# Antibody recognition of a PRC-barrel domain

A site that mixes aliphatic side chains, exposed backbone and charges of both signs poses a problem of balance: a binder must cover the nonpolar groups while giving the nearby polar ones a partner or access to water. The strands and loops of a PRC-barrel domain-containing protein from Erysipelotrichaceae present such a site, approached here by an antibody Fv.

Target sequence: MRFSEFCTKDVVSVDNGEVLGMPCDLEFDEHYQICILYVMSRPSGMKRLFPWLFHGEERMVRIAQIVRVGKDVILVSTC

Starting design: VH: EVQLVESGGGLVQPGGSLRLSCAASGFTISDYAMSWVRQAPGKGLEWVSVIWTDGSTKYADSVKGRFTISRHNSKNTLYLQMNSLRAEDTAVYYCARMFLKSKVWGQGTTVTVSS VL: DIVMTQSPSFLSASVGDRVTITCRASQGIDDFLAWYQQKPGKAPKLLIYAVDVLHSGVPSRFSGSGSGTEFTLTISSLQPEDFATYYCQQSRLNGSFTFGQGTKLEIK

Predicted complex (target, then binder):
Amino acid sequence: MRFSEFCTKDVVSVDNGEVLGMPCDLEFDEHYQICILYVMSRPSGMKRLFPWLFHGEERMVRIAQIVRVGKDVILVSTC
Amino acid sequence: EVQLVESGGGLVQPGGSLRLSCAASGFTISDYAMSWVRQAPGKGLEWVSVIWTDGSTKYADSVKGRFTISRHNSKNTLYLQMNSLRAEDTAVYYCARMFLKSKVWGQGTTVTVSS
Amino acid sequence: DIVMTQSPSFLSASVGDRVTITCRASQGIDDFLAWYQQKPGKAPKLLIYAVDVLHSGVPSRFSGSGSGTEFTLTISSLQPEDFATYYCQQSRLNGSFTFGQGTKLEIK
Repeated sequence: MRFSEFCTKDVVSVDNGEVLGMPCDLEFDEHYQICILYVMSRPSGMKRLFPWLFHGEERMVRIAQIVRVGKDVILVSTC
Repeated sequence: EVQLVESGGGLVQPGGSLRLSCAASGFTISDYAMSWVRQAPGKGLEWVSVIWTDGSTKYADSVKGRFTISRHNSKNTLYLQMNSLRAEDTAVYYCARMFLKSKVWGQGTTVTVSS
Repeated sequence: DIVMTQSPSFLSASVGDRVTITCRASQGIDDFLAWYQQKPGKAPKLLIYAVDVLHSGVPSRFSGSGSGTEFTLTISSLQPEDFATYYCQQSRLNGSFTFGQGTKLEIK
């Protein structure tokens, strides 16, 4: 699977249904293993009209938190 | 310890009302999707209602317009207001935290709707 | 509401048998599918969530599979304690939570 396909999926908590956003970046460890997935939420409401001023919030998800990678959704543990 | 305790069940006549309560401990109810599920004697599980973390609510078609789910966050308590009760509403009512990995169920409270 | 249809509604099998219970959703539910076990007089117990993720403490003889609208629960070697009613349940995000009608499993 290419990372661009991974980035098309919503990241959702299995604990409470919170939508964290979509994948935007990766972090590798010193052994070139992926250890962190960066997830960007989308700006909402009026902020969508000013993308040069407002960004989504970036959250870190450790790879170990990923429960399942589905077709449209990546399920993560947040507890 | 994570726990849910239901109360407020009883005997009521058709057309009557009851309010069920569910006291939660060991977690904050506003952080989770919270549900009511019922089971009539000898029958399967039937989902009744959910309140999502953002406060949005959904209801089974069989109870829409008659039942209202709500929560009181400072009391950490979930409620089900049941109006216009019918004989077919007779069941054990469970409070549950049951979205995906969530697995907390109460002991149930019995509602009997009978003349 | 999304209708969940289980098959079979009733199953009789011997200890050691492999049993399969199927669940069909009336529309796509992605991976928002769980399996519950309920014994008489008890609250339901979660077996599997997110289609195939085994809940902590559940024996490895239980497994789940499927995608989209069709899902299965498999017990690879039936044990006497597996006598129960089994439910699939969908919980599509921001929607309803609906159960299948249940499958009663009797052990010979």

Numbering is sequential along each chain rather than by an antibody convention. Structures and outcomes alike are computed, not measured, each effect coming from a comparison of predicted interfaces.

At the start, heavy-chain loops meet the target loop from V14 to G17 and reach L75. The light chain contacts mainly the target's strand residues V12, V67, R68, V73 and L75.

Design 1. The mutation is L to F at light-chain position 93, where the CDR-L3 leucine rests against target V12 and G17. When it is introduced into the starting design, predicted binding is greatly weakened. No reliable bound arrangement emerges. The aromatic ring may be too bulky for the space that leucine occupies.

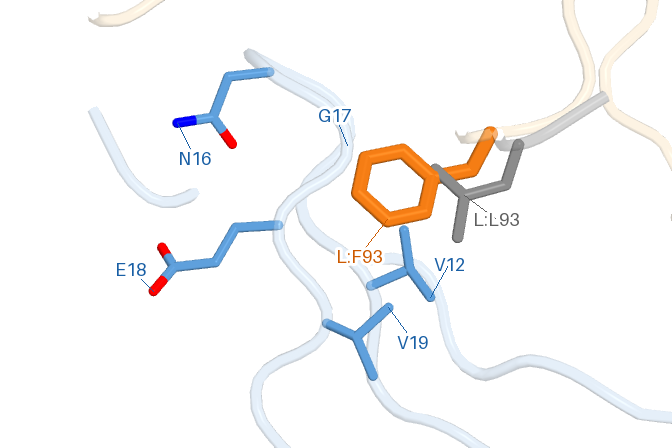
Light-chain L to F at position 93, overlaid on the earlier pose near target V12, G17 and V19, with the old side chain gray, the new one orange and target residues blue. Throughout, dashed lines are the polar contacts of just the one model drawn; some don't hold up in repeat predictions, and the text doesn't count them.

Design 2. V becomes N at light-chain position 53, a CDR-L2 residue touching target V67. With this mutation, the binder is predicted to hold the target more firmly, and the design becomes the running best. Asparagine keeps the V67 contact. Elsewhere, heavy-chain K101 gains a hydrogen bond to target S77, while light-chain Y49 leaves target V14. A small polar residue here may let the antibody settle differently.

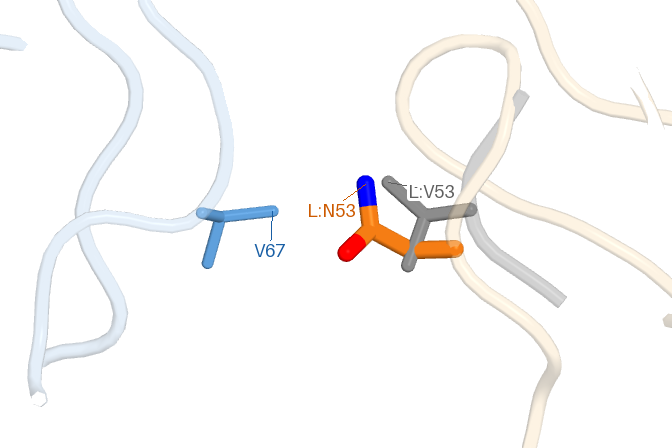
Light-chain V to N at position 53, beside target V67.

Design 3. S becomes A at light-chain position 91, in CDR-L3, where serine has no consistent target contact. Given this mutation, the variant is expected to fall short of the running best in binding. Alanine makes no steady contact either, so the contacts leave the loss unexplained.

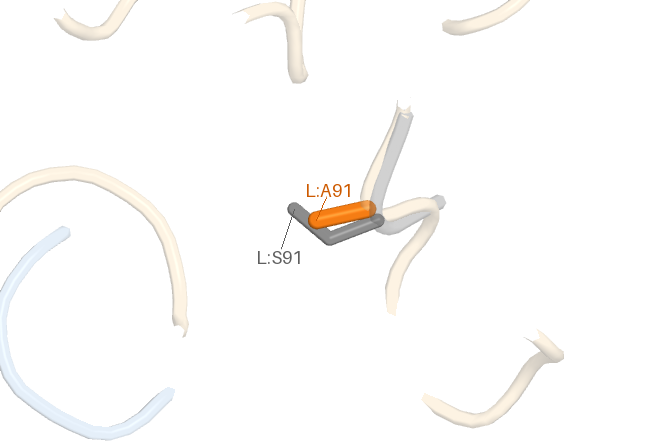
Light-chain S to A at position 91, with no target residue close enough to show.

Design 4. L becomes I at heavy-chain position 100, where the CDR-H3 leucine lies against target V14 and L75. When this mutation enters the running best, computed binding is much weaker. The antibody can no longer be placed with confidence. Since the residues are isomers, shape is the likely cause: isoleucine branches nearer the backbone.

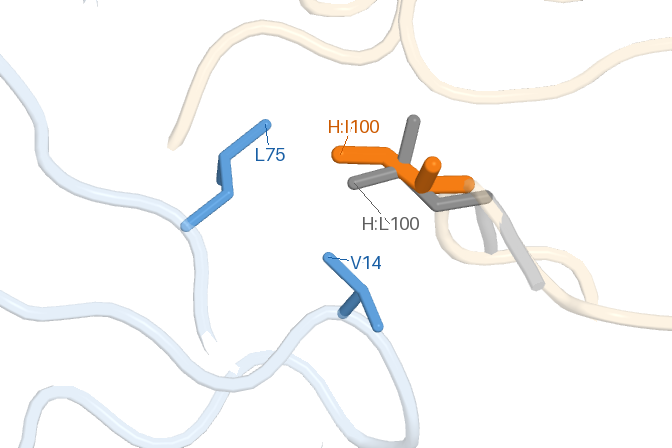
Heavy-chain L to I at position 100, beside target V14 and L75.

Design 5. This design combines D to S at heavy-chain position 31, K to R at heavy-chain position 101 and S to P at light-chain position 96. D31 grazes target N16, and S96 has no steady partner. K101 lies against target V14, pairs with it backbone to backbone and hydrogen-bonds to S77. With these mutations, the modelled binder holds the target less firmly. Arginine keeps lysine's contacts and adds a salt bridge to target D15, but heavy-chain Y32 loses its packing on that aspartate. The other mutated positions show no change in contacts, and the loss cannot be assigned to any one mutation.

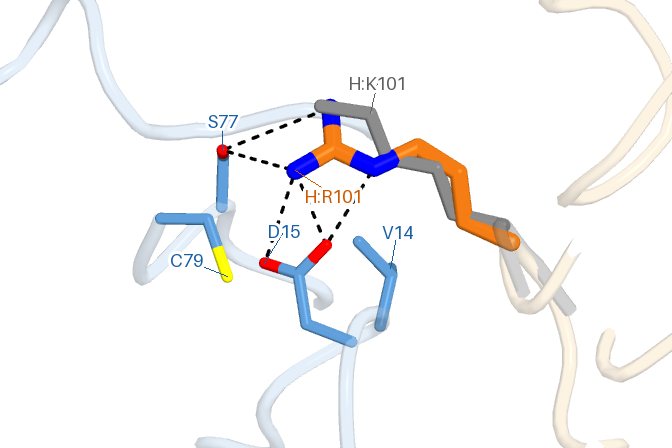
Heavy-chain K to R at position 101, near target V14, D15 and S77.

Design 6. L becomes V at heavy-chain position 100, replacing the leucine against target V14 and L75. Given valine, the variant is expected to bind less well than the running best. It touches V14 but not L75, and light-chain F32 loses target V73. Valine seems too short, and it shares isoleucine's early branch, suggesting that both reach and shape matter.

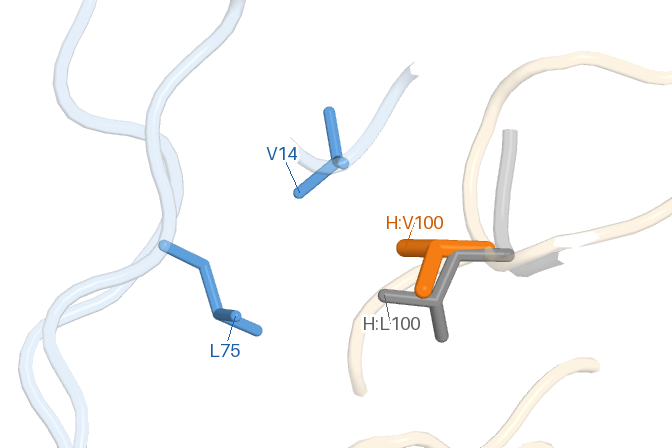
Heavy-chain L to V at position 100, with target V14 and L75.

Design 7. The heavy chain takes Y to S at position 32, F to N at position 99 and K to L at position 101. Y32 contacts target D15 and N16, F99 covers V14, N16 and G17, and K101 engages V14 and S77. When these mutations are introduced, predicted binding falls sharply. The complex has no dependable geometry. Removing two aromatic rings plausibly uncovers the target loop, though the separate effects are unknown.

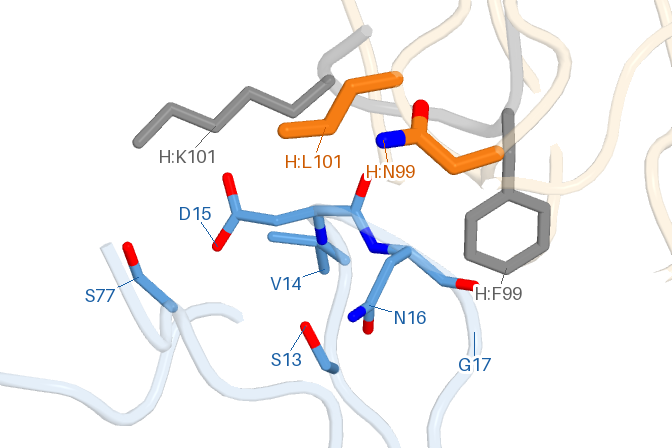
Heavy-chain F to N at position 99 and K to L at position 101, overlaid on the earlier pose near target S13 to G17 and S77.

Design 8. L becomes Y at light-chain position 93, the leucine touching target V12 and G17. With tyrosine, the binder is predicted to hold the target far less firmly. Its placement is uncertain, as with phenylalanine, which supports the inference that an aromatic ring fits poorly here.

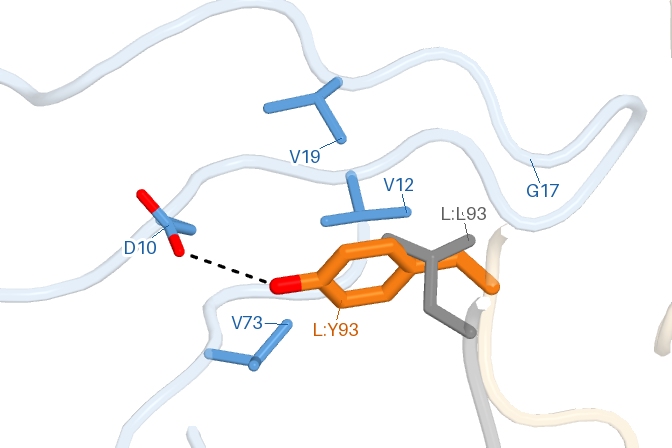
Light-chain L to Y at position 93, near target V12, G17 and V19.

Design 9. K to R at heavy-chain position 101 accompanies K to S at heavy-chain position 103 and H to D at light-chain position 55. Of the old residues, only K101 steadily engages the target, at V14 and S77. Given these mutations, the variant is expected to surpass the running best in binding, and all three are carried forward. R101 preserves those contacts and forms a salt bridge with target D15, this time without displacing heavy-chain Y32. The bridge is a plausible contributor, but S103 and D55, which make no steady contact, may act indirectly.

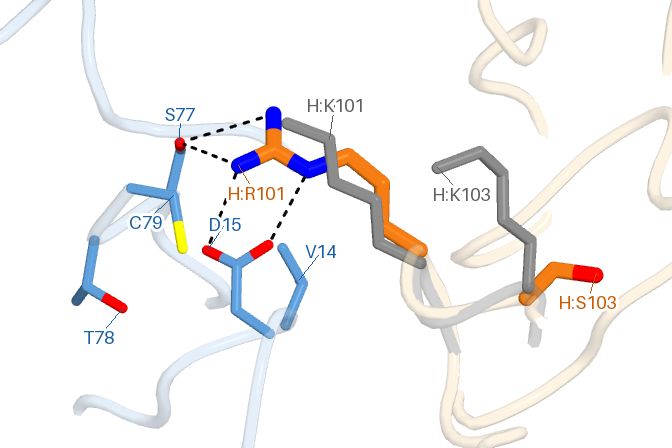
Heavy-chain K to R at position 101 and K to S at position 103, with target V14, D15 and S77.

Design 10. N becomes W at light-chain position 53, where asparagine touches target V67. When tryptophan enters the running best, modelled binding is greatly weakened. It retains the contact and even hydrogen-bonds to the V67 backbone, so the contacts do not explain the loss. Its bulk may disturb the seating of the antibody.

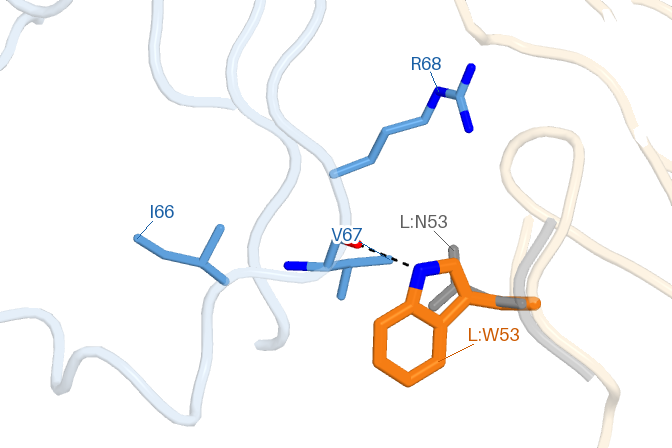
Light-chain N to W at position 53, beside target I66, V67 and R68.

Design 11. S becomes P at light-chain position 96, a CDR-L3 residue without a steady target partner. With proline, the binder is predicted to hold the target more firmly, and this becomes the running best. Proline also has no steady contact, and light-chain L93 gives up target G17. The contacts offer no clear explanation, although the ring may stiffen the loop usefully. Its company in design 5 gave no hint of this benefit.

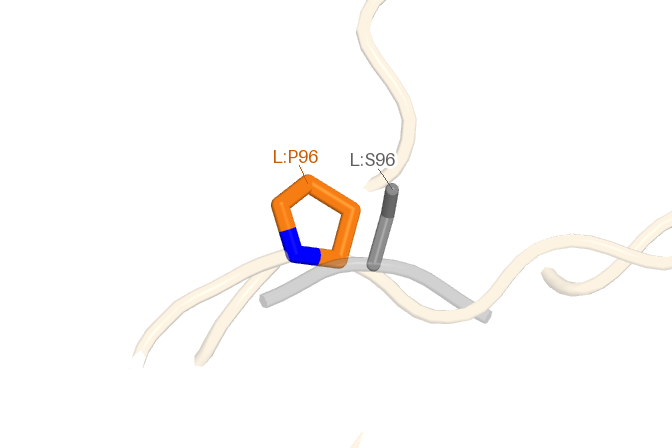
Light-chain S to P at position 96, with no target residue near enough to draw.

Design 12. The mutations are D to S at heavy-chain position 31, K to Y at heavy-chain position 58 and R to S at light-chain position 92. The D31 backbone hydrogen-bonds to target N16, while the others lack steady contacts. Given this combination, binding is expected to fall below that of the running best. S31 only brushes N16, and light-chain L93 regains target G17. The lost hydrogen bond may contribute, but its effect is not isolated.

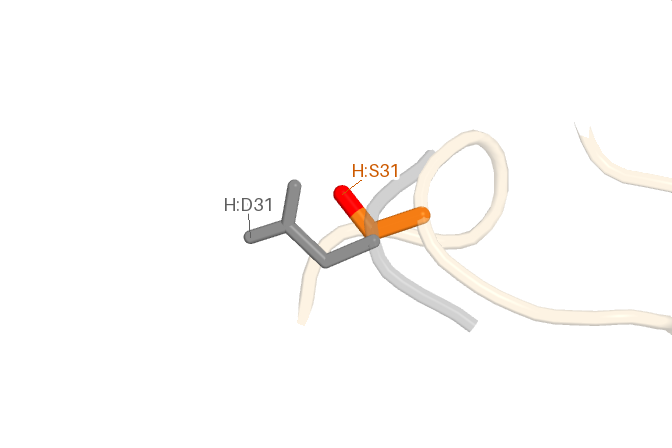
Heavy-chain D to S at position 31, with no target residue close enough to show.

Design 13. Y to H at heavy-chain position 32 joins R to H at heavy-chain position 101 and V to D at light-chain position 51. Y32 touches target D15, R101 engages V14, D15 and S77, and V51 lies against R68. When all three are introduced, computed binding is severely weakened. No trustworthy complex results. Histidine, shorter and mostly neutral, probably replaces arginine poorly, though any of the mutations could be responsible.

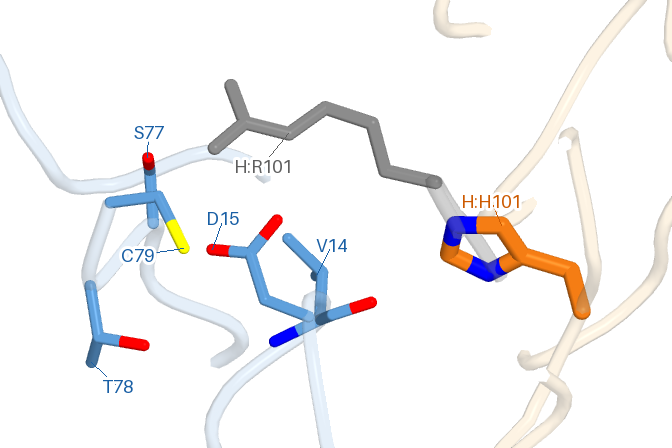
Heavy-chain R to H at position 101, overlaid on the earlier pose near target V14, D15 and S77.

Design 14. K becomes Y at heavy-chain position 58, a CDR-H2 residue with no consistent target contact. With this mutation alone, the modelled binder holds the target less firmly. Tyrosine finds no steady partner, and heavy-chain D31 loses its backbone hydrogen bond to target N16. The effect is apparently indirect and could account for design 12.

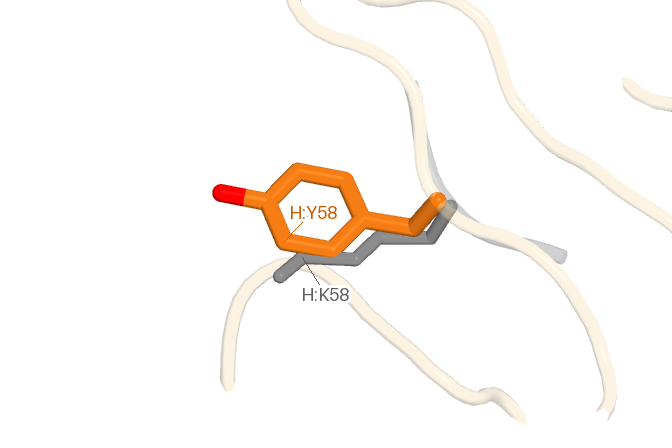
Heavy-chain K to Y at position 58, with no target residue near enough to draw.

Design 15. R becomes S at light-chain position 92, where arginine has no steady target partner. Given serine, the variant is expected to roughly equal the running best in binding, and the mutation is not retained. Serine likewise lacks a partner, although heavy-chain T53 now rests against target N16. The positive charge seems dispensable.

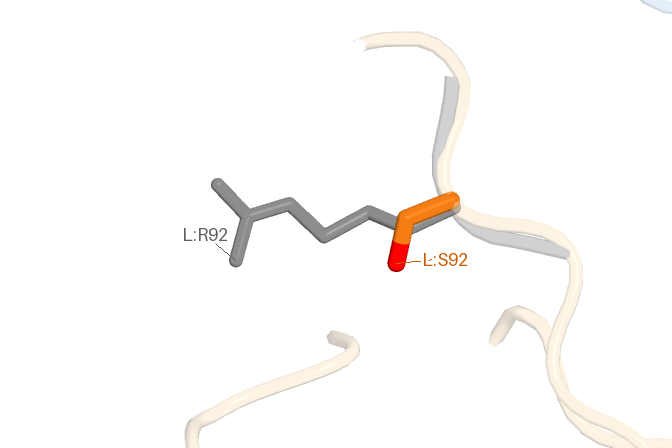
Light-chain R to S at position 92, with no target residue close enough to appear.

Design 16. The heavy chain takes T to Q at position 53, F to S at position 99 and S to H at position 102. T53 grazes target N16, F99 covers V14, N16 and G17, and S102 hydrogen-bonds to the D15 backbone. When these enter the running best, predicted binding is much weaker. The bound geometry is uncertain. As in design 7, loss of the F99 ring is a reasonable suspect, but it is never tested alone.

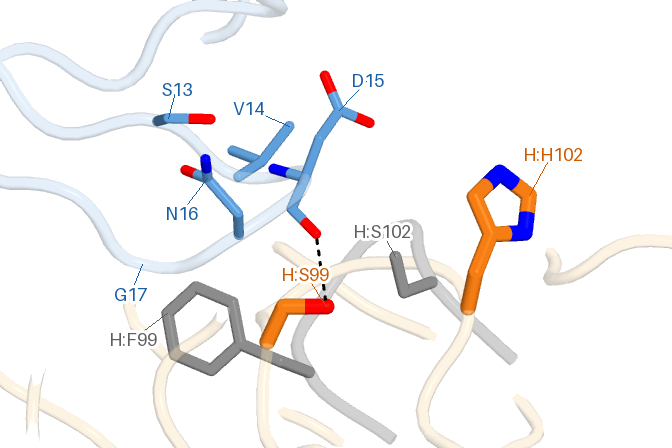
Heavy-chain F to S at position 99 and S to H at position 102, beside target S13 to G17.

Design 17. W to Y at heavy-chain position 52 accompanies two reversions, R to K at heavy-chain position 101 and N to V at light-chain position 53. W52 skims target N16 and G17, R101 engages V14, D15 and S77, and N53 touches V67. With these mutations, the binder is predicted to hold the target far less firmly. Y52 has no steady contact, K101 keeps only V14, and V53 merely brushes V67, while light-chain Y49 returns to target V14. Losing the polar links to D15 and S77 probably contributes, although the three mutations cannot be separated.

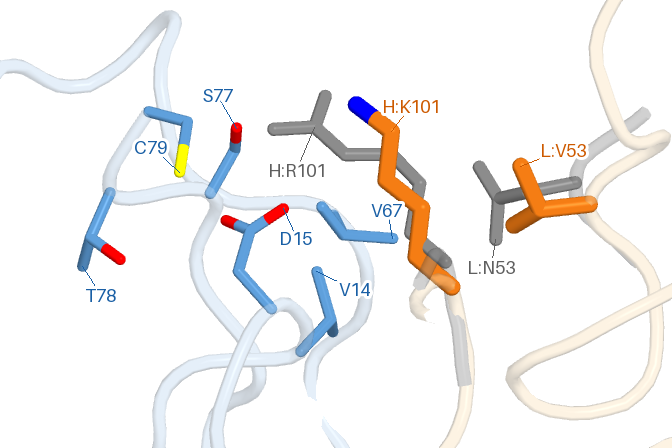
Heavy-chain R to K at position 101 and light-chain N to V at position 53, with target V14, D15, V67 and S77.

The best overall is design 11, which has a confidently modelled interface and is predicted to bind far better than the start. It carries heavy-chain K to R at position 101 and K to S at 103, with light-chain V to N at 53, H to D at 55 and S to P at 96.

Final design: VH: EVQLVESGGGLVQPGGSLRLSCAASGFTISDYAMSWVRQAPGKGLEWVSVIWTDGSTKYADSVKGRFTISRHNSKNTLYLQMNSLRAEDTAVYYCARMFLRSSVWGQGTTVTVSS VL: DIVMTQSPSFLSASVGDRVTITCRASQGIDDFLAWYQQKPGKAPKLLIYAVDNLDSGVPSRFSGSGSGTEFTLTISSLQPEDFATYYCQQSRLNGPFTFGQGTKLEIK

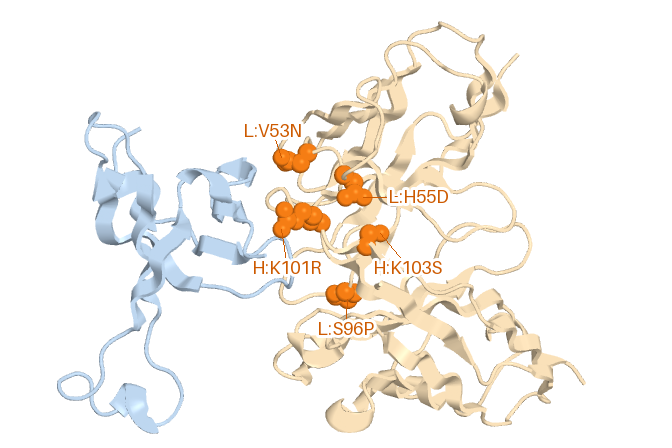
The final complex, with the target pale blue, the binder pale orange and side chains that differ from the start as orange spheres.

For this target, the predictions favor closely fitted leucines on the nonpolar surface: heavy-chain L100 against target V14 and L75, and light-chain L93 against V12. Around target V14 to G17, the favored design uses aromatic heavy-chain F99 and Y32 for packing, small polar S102 for a hydrogen bond, and long, cationic R101 to reach target D15 and S77. Its light-chain F32 covers target V12, V73 and L75, while light-chain D31 and D52 pair with target R68, though these three binder positions are untested. The predictions also favor a small polar residue at light-chain position 53 and proline at 96.

They disfavor aromatic rings at light-chain position 93, tryptophan at light-chain 53, beta-branched residues at heavy-chain 100, and combinations that strip away the aromatic cover of the target loop. Even residues without steady target contact deserve care, since alanine at light-chain 91 and tyrosine at heavy-chain 58 each weaken predicted binding.